# Mutating a nanobody against NADH:ubiquinone oxidoreductase

The target is a bacterial protein listed as NADH:ubiquinone oxidoreductase, Na, possibly a single domain of it.

Target sequence: MQHKFLKYLLGWTLFCSSLSTWAFQAQQLVNDARSQIGKTLYYDPSYTKLSYPLGDVEISKGVCTDVVVRALRVQGIDLQQKIHEDMQKNFSAYPKKWGLKSTDKNIDHRRVPNIMTYFKRQGYQVNDQNYKAGDIVTWDLGQGLSHIGVISNKTTLIGQTPLVIHNIGRGTQENDLLYQYKITGHYRLPTHLGK

Starting nanobody, numbered sequentially like the target: QVQLQESGGGLVQAGGSLRLSCAAAGRSLSDYATGWFRQAPGKEREFVGTMTRSGGGTYYADSVKGRFIISRDNAKNTVYLQMNSLKPEDTAVYYCAADNWPYIRTTTADYWGQGTQVTVSS

A model of the two together, with the target as the first chain:
């Protein structure tokens, strides 16, 4: 009667593990995208030969996809590597917009249509208009131009529209973009893929 | 200014294992991305592996993937490289690195240790 059950230790351990690791993948993605503000200052679409894995241009520069690529890398998801490996096995599933005959690990992850295809193939596509913080959204800017960004946990003061963390030409910024262009994709990564 | 000091290098037979340590002073390693590079004689320094600042992500060069494991002990302010199934081509000076960016970009880092020699005999 005076001895407490050891079952509390086992239950407490499992409960603590579940609480600490699973709750923050989306919030962490927002934080890691926002941390690029003031550091990625320019938009530069020049083709560049990159290291592999973790290949990147100078941090002060980037294109729209780099905001997402850089933020996901902090959580162990390197789209350069993930897309390269998936395209090597499944090249015919990816857009043929550029007339390519094989993969190019210098740029494949820096193309919005390739990221969209990869996320769809992983089952990350969201089919509603419920934009939550940490979601990834894509747009058609017109003239054959695609765009991508991260849905913020911040909103406009009036209308409560989620802000977007993205680089559309002036470096990484957090502003009101969500409904300014035609939305072409909506994606959410599951917490269990944080590795 | 974080200061890094590697230890644990030495001579080991092919197929063996070795654990490198990198002790930090001046700043907490939990504030940095950390990683390992290596340089064989007459070769350029090459990326081995990295752990993100949060500890949530690890990345390895293809030549070591599945054999090398990076870990960090924040209480000891130390990052480790466990090297298993060692091959003669793993022979190099191994450098600990840290970076203010949340992950190490594979070409360079902000802070470097002095290096420790690993020699794998056939």
């Amino acid at each position: 009667m005076q001895h407490k059950f050891l079952k509390y230790l086992l239950g407490w351990t499992l409960f603590c593990s579940s609480l600490s690791t699973w709750a923050f993948q989306a919030q962490q993605l927002v934080n890691d995208a926002r941390s690029q503000i003031g550091k990625t200052l320019y938009y530069d679409p020049s083709y560049t030969k990159l290291s592999y894995p973790l290949g990147d241009v100078e941090i002060s520069k980037g294109v729209c996809t780099d905001v997402v690529v850089r933020a996901l890398r902090v959580q162990g998801i390197d789209l350069q590597q993930k897309i390269h490996e998936d395209m090597q096995k499944n090249f015919s599933a990816y857009p043929k917009k550029w007339g390519l005959k094989s993969t190019d690990k210098n740029i494949d992850h820096r193309r919005v249509p390739n990221i969209m295809t990869y996320f769809k193939r992983q089952g990350y596509q969201v089919n509603d208009q419920n934009y939550k913080a940490g979601d990834i959204v894509t747009w058609d800017l017109g003239q054959g131009l695609s765009h991508i960004g991260v849905i913020s946990n911040k909103t406009t003061l009036i209308g409560q529209t989620p802000l977007v963390i993205h680089n559309i030409g002036r470096g990484t910024q957090e502003n009101d973009l969500l409904y300014q262009y035609k939305i072409t994709g909506h994606y959410r990564l599951p917490t269990h893929l944080g590795k | 200014q974080v200061q890094l000091q590697e230890s644990g290098g030495g001579l080991v037979q092919a197929g063996g294992s070795l654990r490198l340590s990198c002790a930090a002073a001046g700043r907490s390693l939990s504030d940095y991305a950390t990683g390992w590079f290596r340089q064989a004689p007459g070769k350029e320094r090459e990326f081995v592996g990295t752990m993100t600042r949060s500890g949530g992500g690890t990345y390895y060069a293809d030549s070591v993937k599945g054999r090398f494991i990076i870990s960090r002990d924040n209480a000891k302010n130390t990052v480790y490289l466990q090297m298993n199934s060692l091959k003669p081509e793993d022979t190099a000076v191994y450098y600990c690195a840290a970076d203010n960016w949340p992950y190490i970009r594979t070409t360079t880092a902000d802070y470097w240790g002095q290096g420790t020699q690993v020699t794998v005999s056939s």

Every structure and every change in binding here is a computed prediction, and none has been confirmed by measurement.

## T106I

Does T106I improve or worsen binding? The prediction is that it worsens it. In the nanobody's CDR3, T106 rests against target L54, and isoleucine touches both L54 and S51. The added contact brings no benefit, for reasons the contacts leave unclear. The starting design remains the incumbent, our best so far.

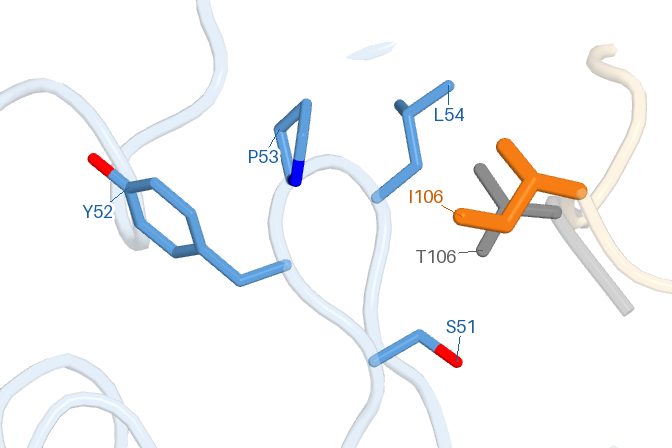
T106I beside target S51, P53 and L54, with the old side chain gray, the new one orange and target residues blue. The close-ups each come from a single predicted structure, whose polar contacts are dashed; the text goes by what most predictions agree on, which may be fewer bonds.

## Y103D

Does Y103D favour binding or disfavour it? It is predicted to disfavour it strongly. Y103, in CDR3, hydrogen-bonds to target D56 and lies against R70 and R73. The mutant cannot be placed reliably on the target. Aspartate might seem a good partner for arginines, but it probably lacks the reach and broad face of the ring.

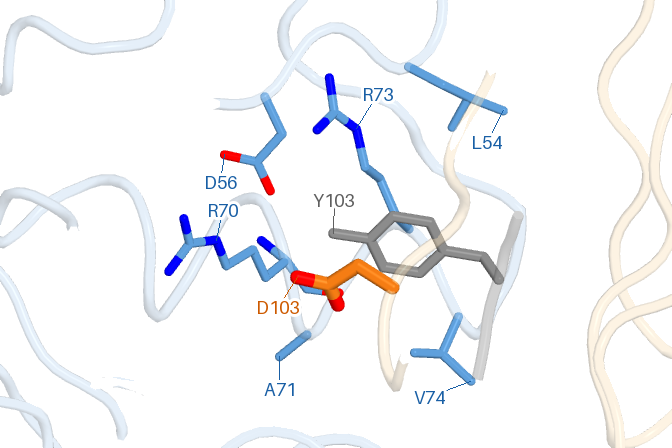
Y103D laid onto the incumbent's pose, near target D56, R70 and R73.

## G55R and G57A

Is binding tighter, looser or the same with G55R and G57A? Tighter, by prediction. G55, in CDR2, has no lasting contact, whereas arginine reaches target Q25 and hydrogen-bonds to Q75 and the backbone of A23. Position 57 only grazes the target, before and after. The arginine's long polar reach is the likelier explanation, though neither mutation is tested alone. This mutant becomes the incumbent.

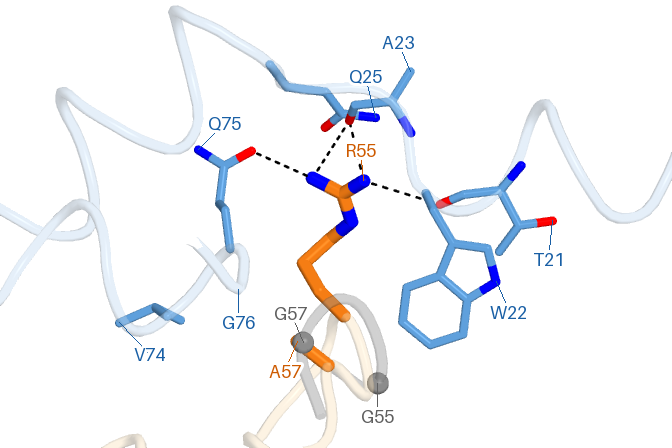
G55R and G57A near target A23, Q25 and Q75.

## R55H, Y59K and W101Q

Do R55H, Y59K and W101Q improve binding or worsen it? Predicted binding is far worse. Histidine trades the arginine's hydrogen bonds for new ones to target Q28 and D32. The nanobody's Y59, in CDR2, covers target L54, R73, G76 and D78 and bonds to the backbone there, while lysine offers just a bond to Q81. In CDR3, glutamine keeps the tryptophan's contact with target I59 but loses K39. The whole nanobody shifts, and the new bonds apparently cannot replace two aromatic surfaces.

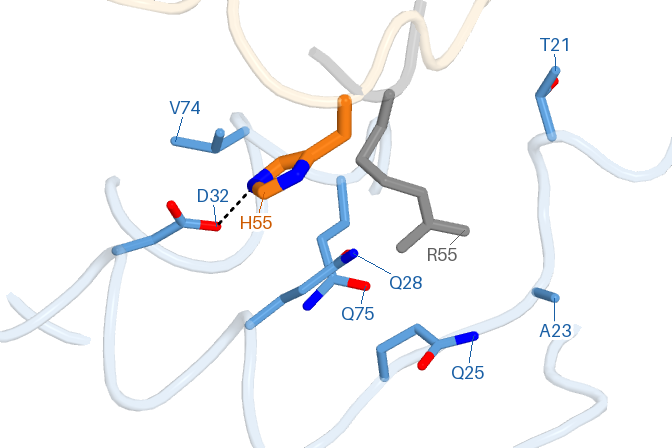
R55H near target Q25, Q28, D32 and Q75.

## A57V and Y103K

Do A57V and Y103K favour binding? They are expected to disfavour it heavily, and no dependable pose emerges. Valine adds bulk where alanine skims target V74 to G76. Lysine removes the ring at 103 and brings a positive charge toward target R70 and R73, a plausible but unisolated cause.

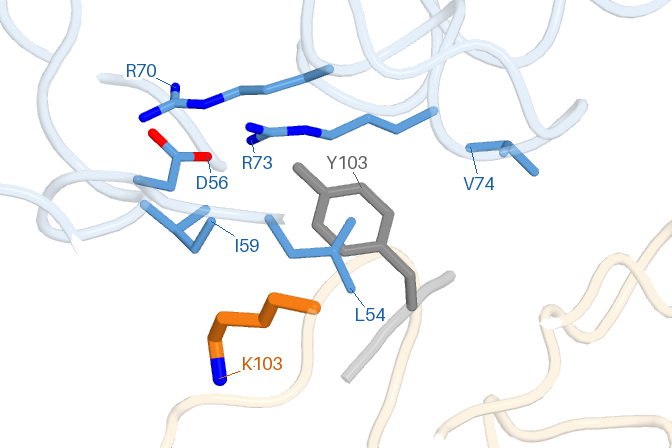
Y103K laid onto the incumbent's pose, near target D56, R70 and R73.

## Y59N and Y103F

Tighter, looser or the same with Y59N and Y103F? Much looser, the prediction says, with no settled position on the target. Asparagine is probably too short to cover the patch under the nanobody's Y59. Phenylalanine retains a ring at 103 but lacks the hydroxyl for bonding to target D56. Either could be responsible.

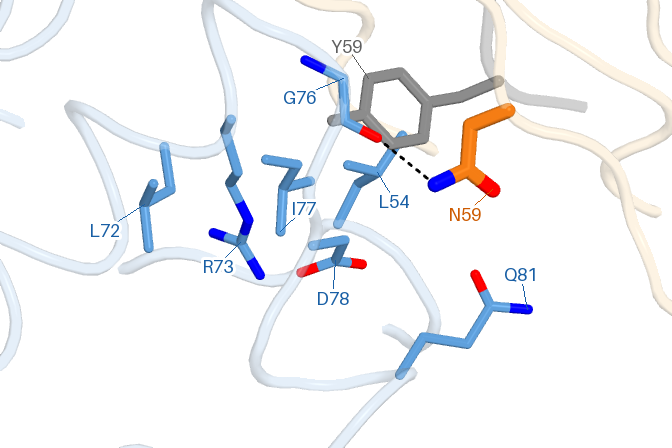
Y59N near target L54, R73, G76 and D78.

## G56S, P102V and Y103F

Do G56S, P102V and Y103F improve or worsen binding? They worsen the prediction sharply and leave the pose uncertain. G56, in CDR2, just brushes target W22, and P102, in CDR3, sits on target V74. Replacing a flexible glycine and a rigid proline could reshape both loops. Y103F again has company, so its own cost is unknown.

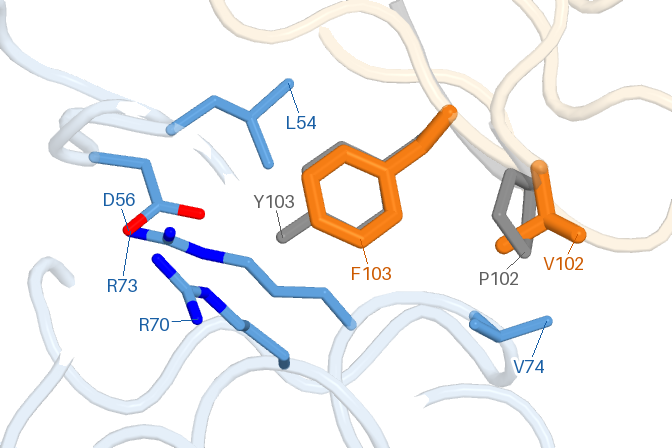
Y103F and P102V near target D56, R70, R73 and V74.

## G56V

Does G56V favour binding or disfavour it? It disfavours predicted binding. Valine presses on target W22 and Q75, but its CDR2 neighbours pay: T52 loses its hydrogen bond to the V74 backbone, and R55 lets go of A23 and Q25. A side chain here seems to unseat the loop.

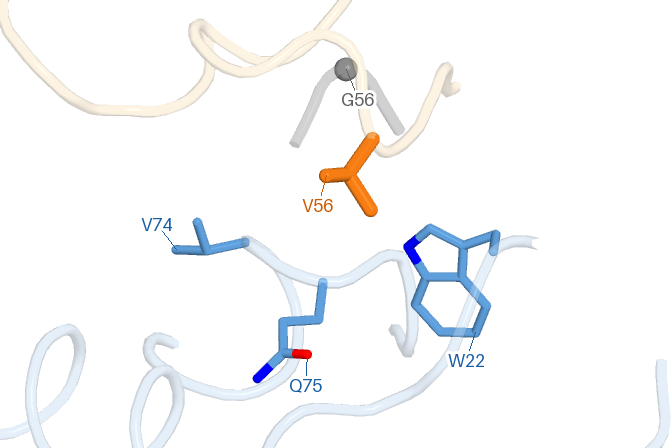
G56V beside target W22, V74 and Q75.

## T52I, G56I and Y59R

What is the verdict on T52I, G56I and Y59R? Far looser predicted binding, without a trustworthy pose. Isoleucine at 52 cannot make threonine's side-chain bond to target V74, and position 56 again receives a branched residue. Arginine at 59 would put positive charge near target R73. The blame cannot be divided among these CDR2 mutations.

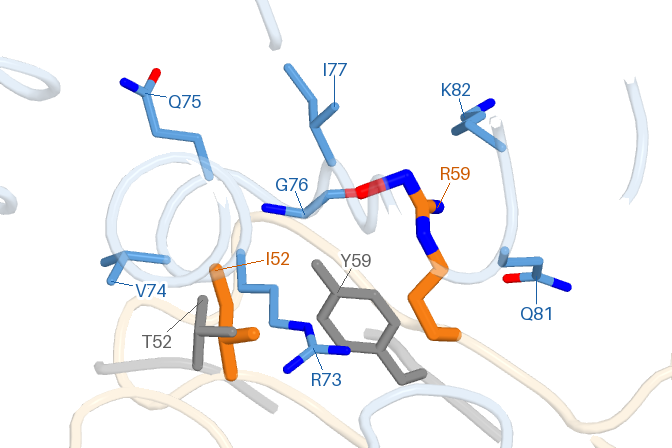
Y59R and T52I near target R73, V74, G76 and Q81.

## R55M, A57T and Y59S

Do R55M, A57T and Y59S improve binding or worsen it? They are predicted to worsen it greatly, and the mutant finds no clear pose. Methionine lacks the donors that R55 offers target A23 and Q75, threonine enlarges position 57, and serine is much smaller than Y59. Together they probably strip away much of CDR2's grip.

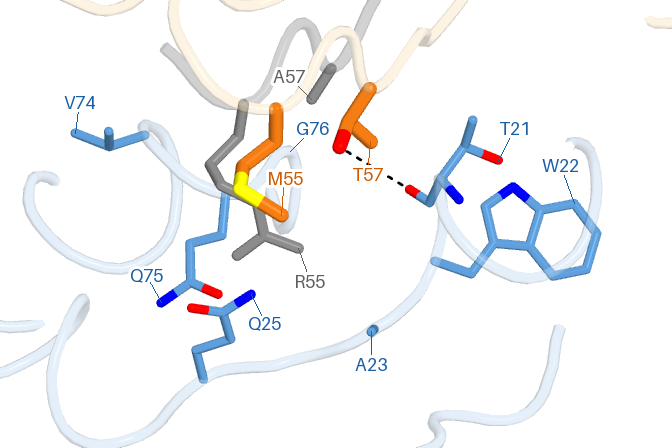
R55M and A57T near target A23, Q25 and Q75.

## T106S

Does T106S favour binding? The prediction disfavours it. In the current incumbent, T106 hydrogen-bonds to target S51. Serine keeps the hydroxyl yet holds no lasting contact. Nearby, the nanobody's R105 moves from target I59 to P53 and L54, and Y103 leaves R70. Threonine's methyl group may help hold this part of CDR3 in place.

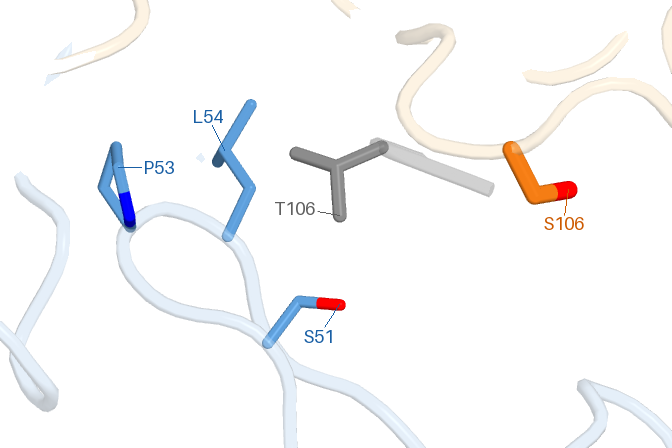
T106S beside target S51, P53 and L54.

## T50D, Y103T and I104V

Tighter, looser or the same with T50D, Y103T and I104V? Much looser as modelled, with no reliable placement. T50 in CDR2 and I104 in CDR3 both skim target L54, a nonpolar side chain unlikely to welcome aspartate. Valine is a mild trim, whereas threonine at 103 gives up the ring against target R70, R73 and V74.

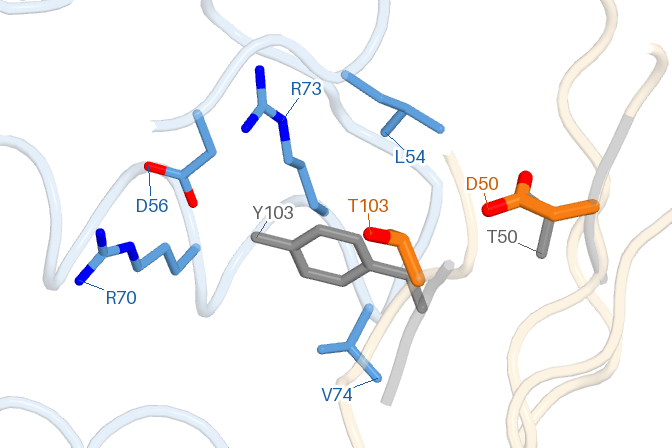
Y103T and T50D laid onto the incumbent's pose, near target L54, R73 and V74.

## T50A, Y59Q and Y103D

Do T50A, Y59Q and Y103D improve or worsen binding? Predicted binding is again far worse and the pose unresolved. Both interface tyrosines, which flank target R73, are gone. Y103D was very costly alone in the starting design, so we learn little about the other two mutations.

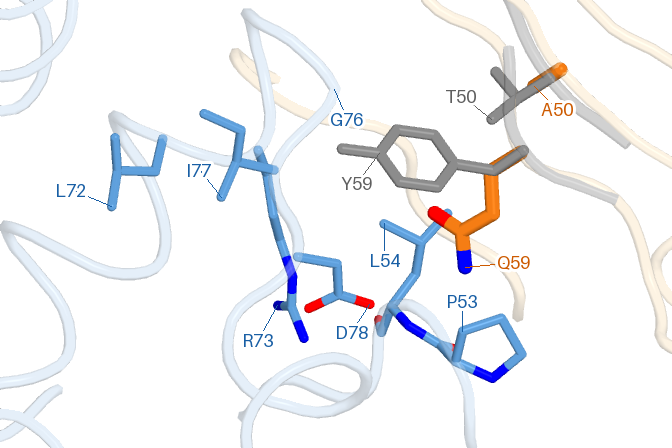
Y59Q and T50A laid onto the incumbent's pose, near target L54, R73 and D78.

## R55N, W101Y and P102F

Do R55N, W101Y and P102F favour binding or disfavour it? They strongly disfavour it in the prediction. Asparagine makes none of the arginine's hydrogen bonds, and tyrosine keeps target I59 but loses K39. Phenylalanine adds target D32 and S35 to the proline's V74 contact, while the nanobody's Y103 leaves R70. The added bulk apparently cannot make up for these losses.

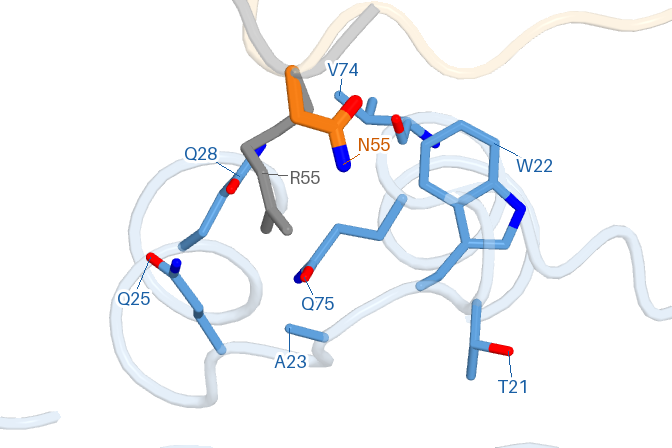
R55N near target A23, Q25, Q28 and Q75.

## G56W, P102G and R105G

Is binding tighter, looser or the same with G56W, P102G and R105G? It is expected to be looser. Despite its size, tryptophan only grazes target W22. The glycines give up most of the contact with target V74 and I59, and may make CDR3 floppier. The nanobody's R53 gains a salt bridge to target D32, but R55 loses its bond to Q75.

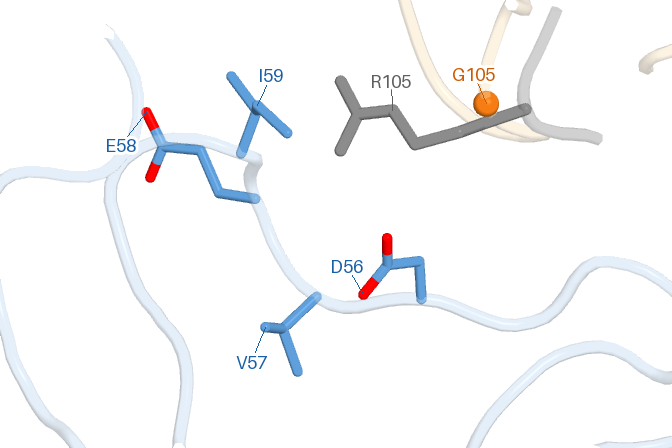
R105G beside target D56, E58 and I59.

## T106P

Does T106P improve or worsen binding? It improves predicted binding. Proline exchanges the hydrogen bond to target S51 for packing against S51 and L54. The nanobody's framework F47 and its Y103 also settle onto L54, although Y103 leaves R70. Isoleucine touched the same two residues without benefit in the starting design, so proline's advantage may lie in constraining the backbone. T106P joins the incumbent.

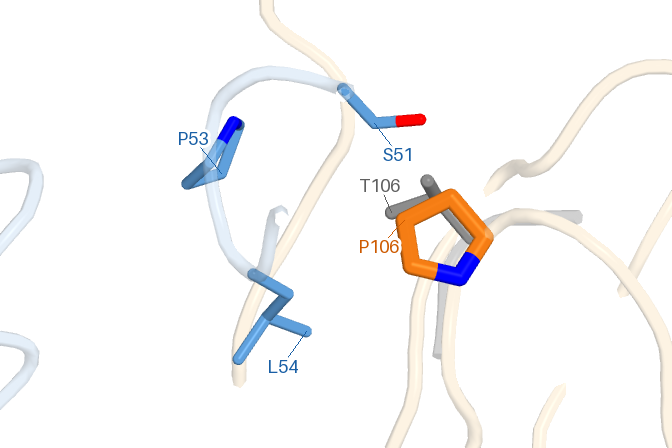
T106P beside target S51, P53 and L54.

## T52V, Y59M and N100K

Do T52V, Y59M and N100K favour binding or disfavour it? The prediction favours them. Valine stays on target V74 without threonine's hydrogen bond. Methionine gives up the tyrosine's backbone bonds and lies on target P53, L54 and D78. Position 100, in CDR3, has no lasting contact either way.

In the framework, F47 gains target P53 and the Y60 backbone bonds to Q81, though D62 approaches the like-charged E85. W101 loses target K39 and R70, and Y103 loses L54. A flexible, nonpolar residue at 59 may suit this patch better than the polar replacements did, but no mutation here is isolated. All three are carried forward.

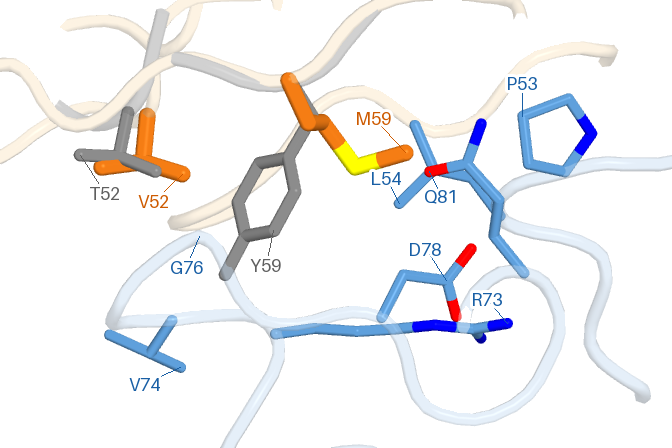
Y59M and T52V, with the previous nanobody laid onto the mutant's pose, near target P53, L54, V74 and D78.

## P102A and Y103D

Tighter, looser or the same with P102A and Y103D? Far looser by prediction, with no credible pose. P102 sits on target V74, and Y103 now rests on R73 and V74 without a bond to D56. Alanine may relax the loop, but losing the ring's packing is the likelier problem, given how Y103D fared alone.

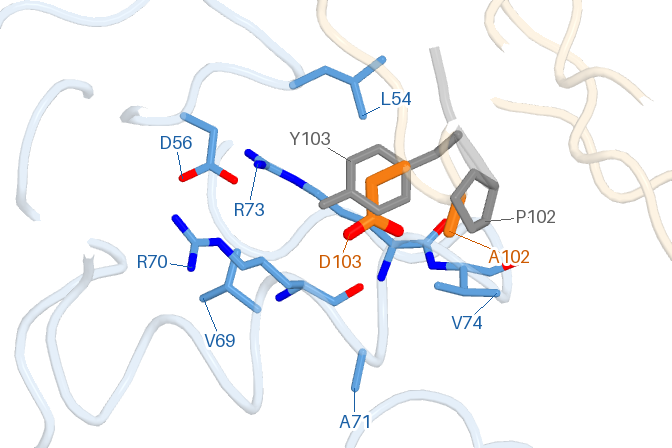
Y103D and P102A laid onto the incumbent's pose, near target R70, R73 and V74.

## What the target wants

The best design carries T52V, G55R, G57A, Y59M, N100K and T106P. It is predicted to bind far better than the starting nanobody, with a confidently modelled interface.

Final sequence: QVQLQESGGGLVQAGGSLRLSCAAAGRSLSDYATGWFRQAPGKEREFVGTMVRSRGATMYADSVKGRFIISRDNAKNTVYLQMNSLKPEDTAVYYCAADKWPYIRPTTADYWGQGTQVTVSS

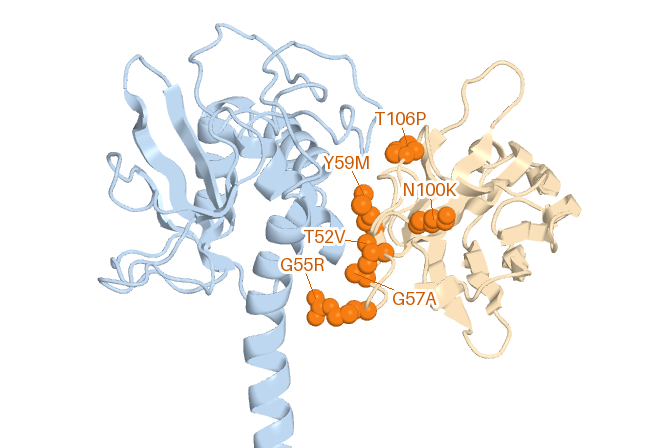
The final complex, with the target pale blue, the nanobody pale orange and the mutated side chains as orange spheres.

The predictions favour nonpolar cover for the target's P53 and L54 loop, supplied by the nanobody's F47, M59 and P106. On the helix bearing target R73 and V74, they favour Y103's aromatic ring, with V52 and P102 also against V74. A long hydrogen-bond donor, R55, reaches target Q75, and W101 covers target I59. The framework adds a backbone bond from Y60 to target Q81 and a salt bridge from K65 to target E85.

Above all, the predictions argue against losing Y103: every mutant that replaces it does far worse, though only aspartate is tested alone. They also discourage replacing G56 and putting serine or isoleucine at 106. Polar or charged substitutions at 59 and replacements of R55 or P102 fare poorly too, but always alongside other mutations. Extra contacts alone are a poor guide here, and the predictions tend to favour side chains that fit without unseating their neighbours.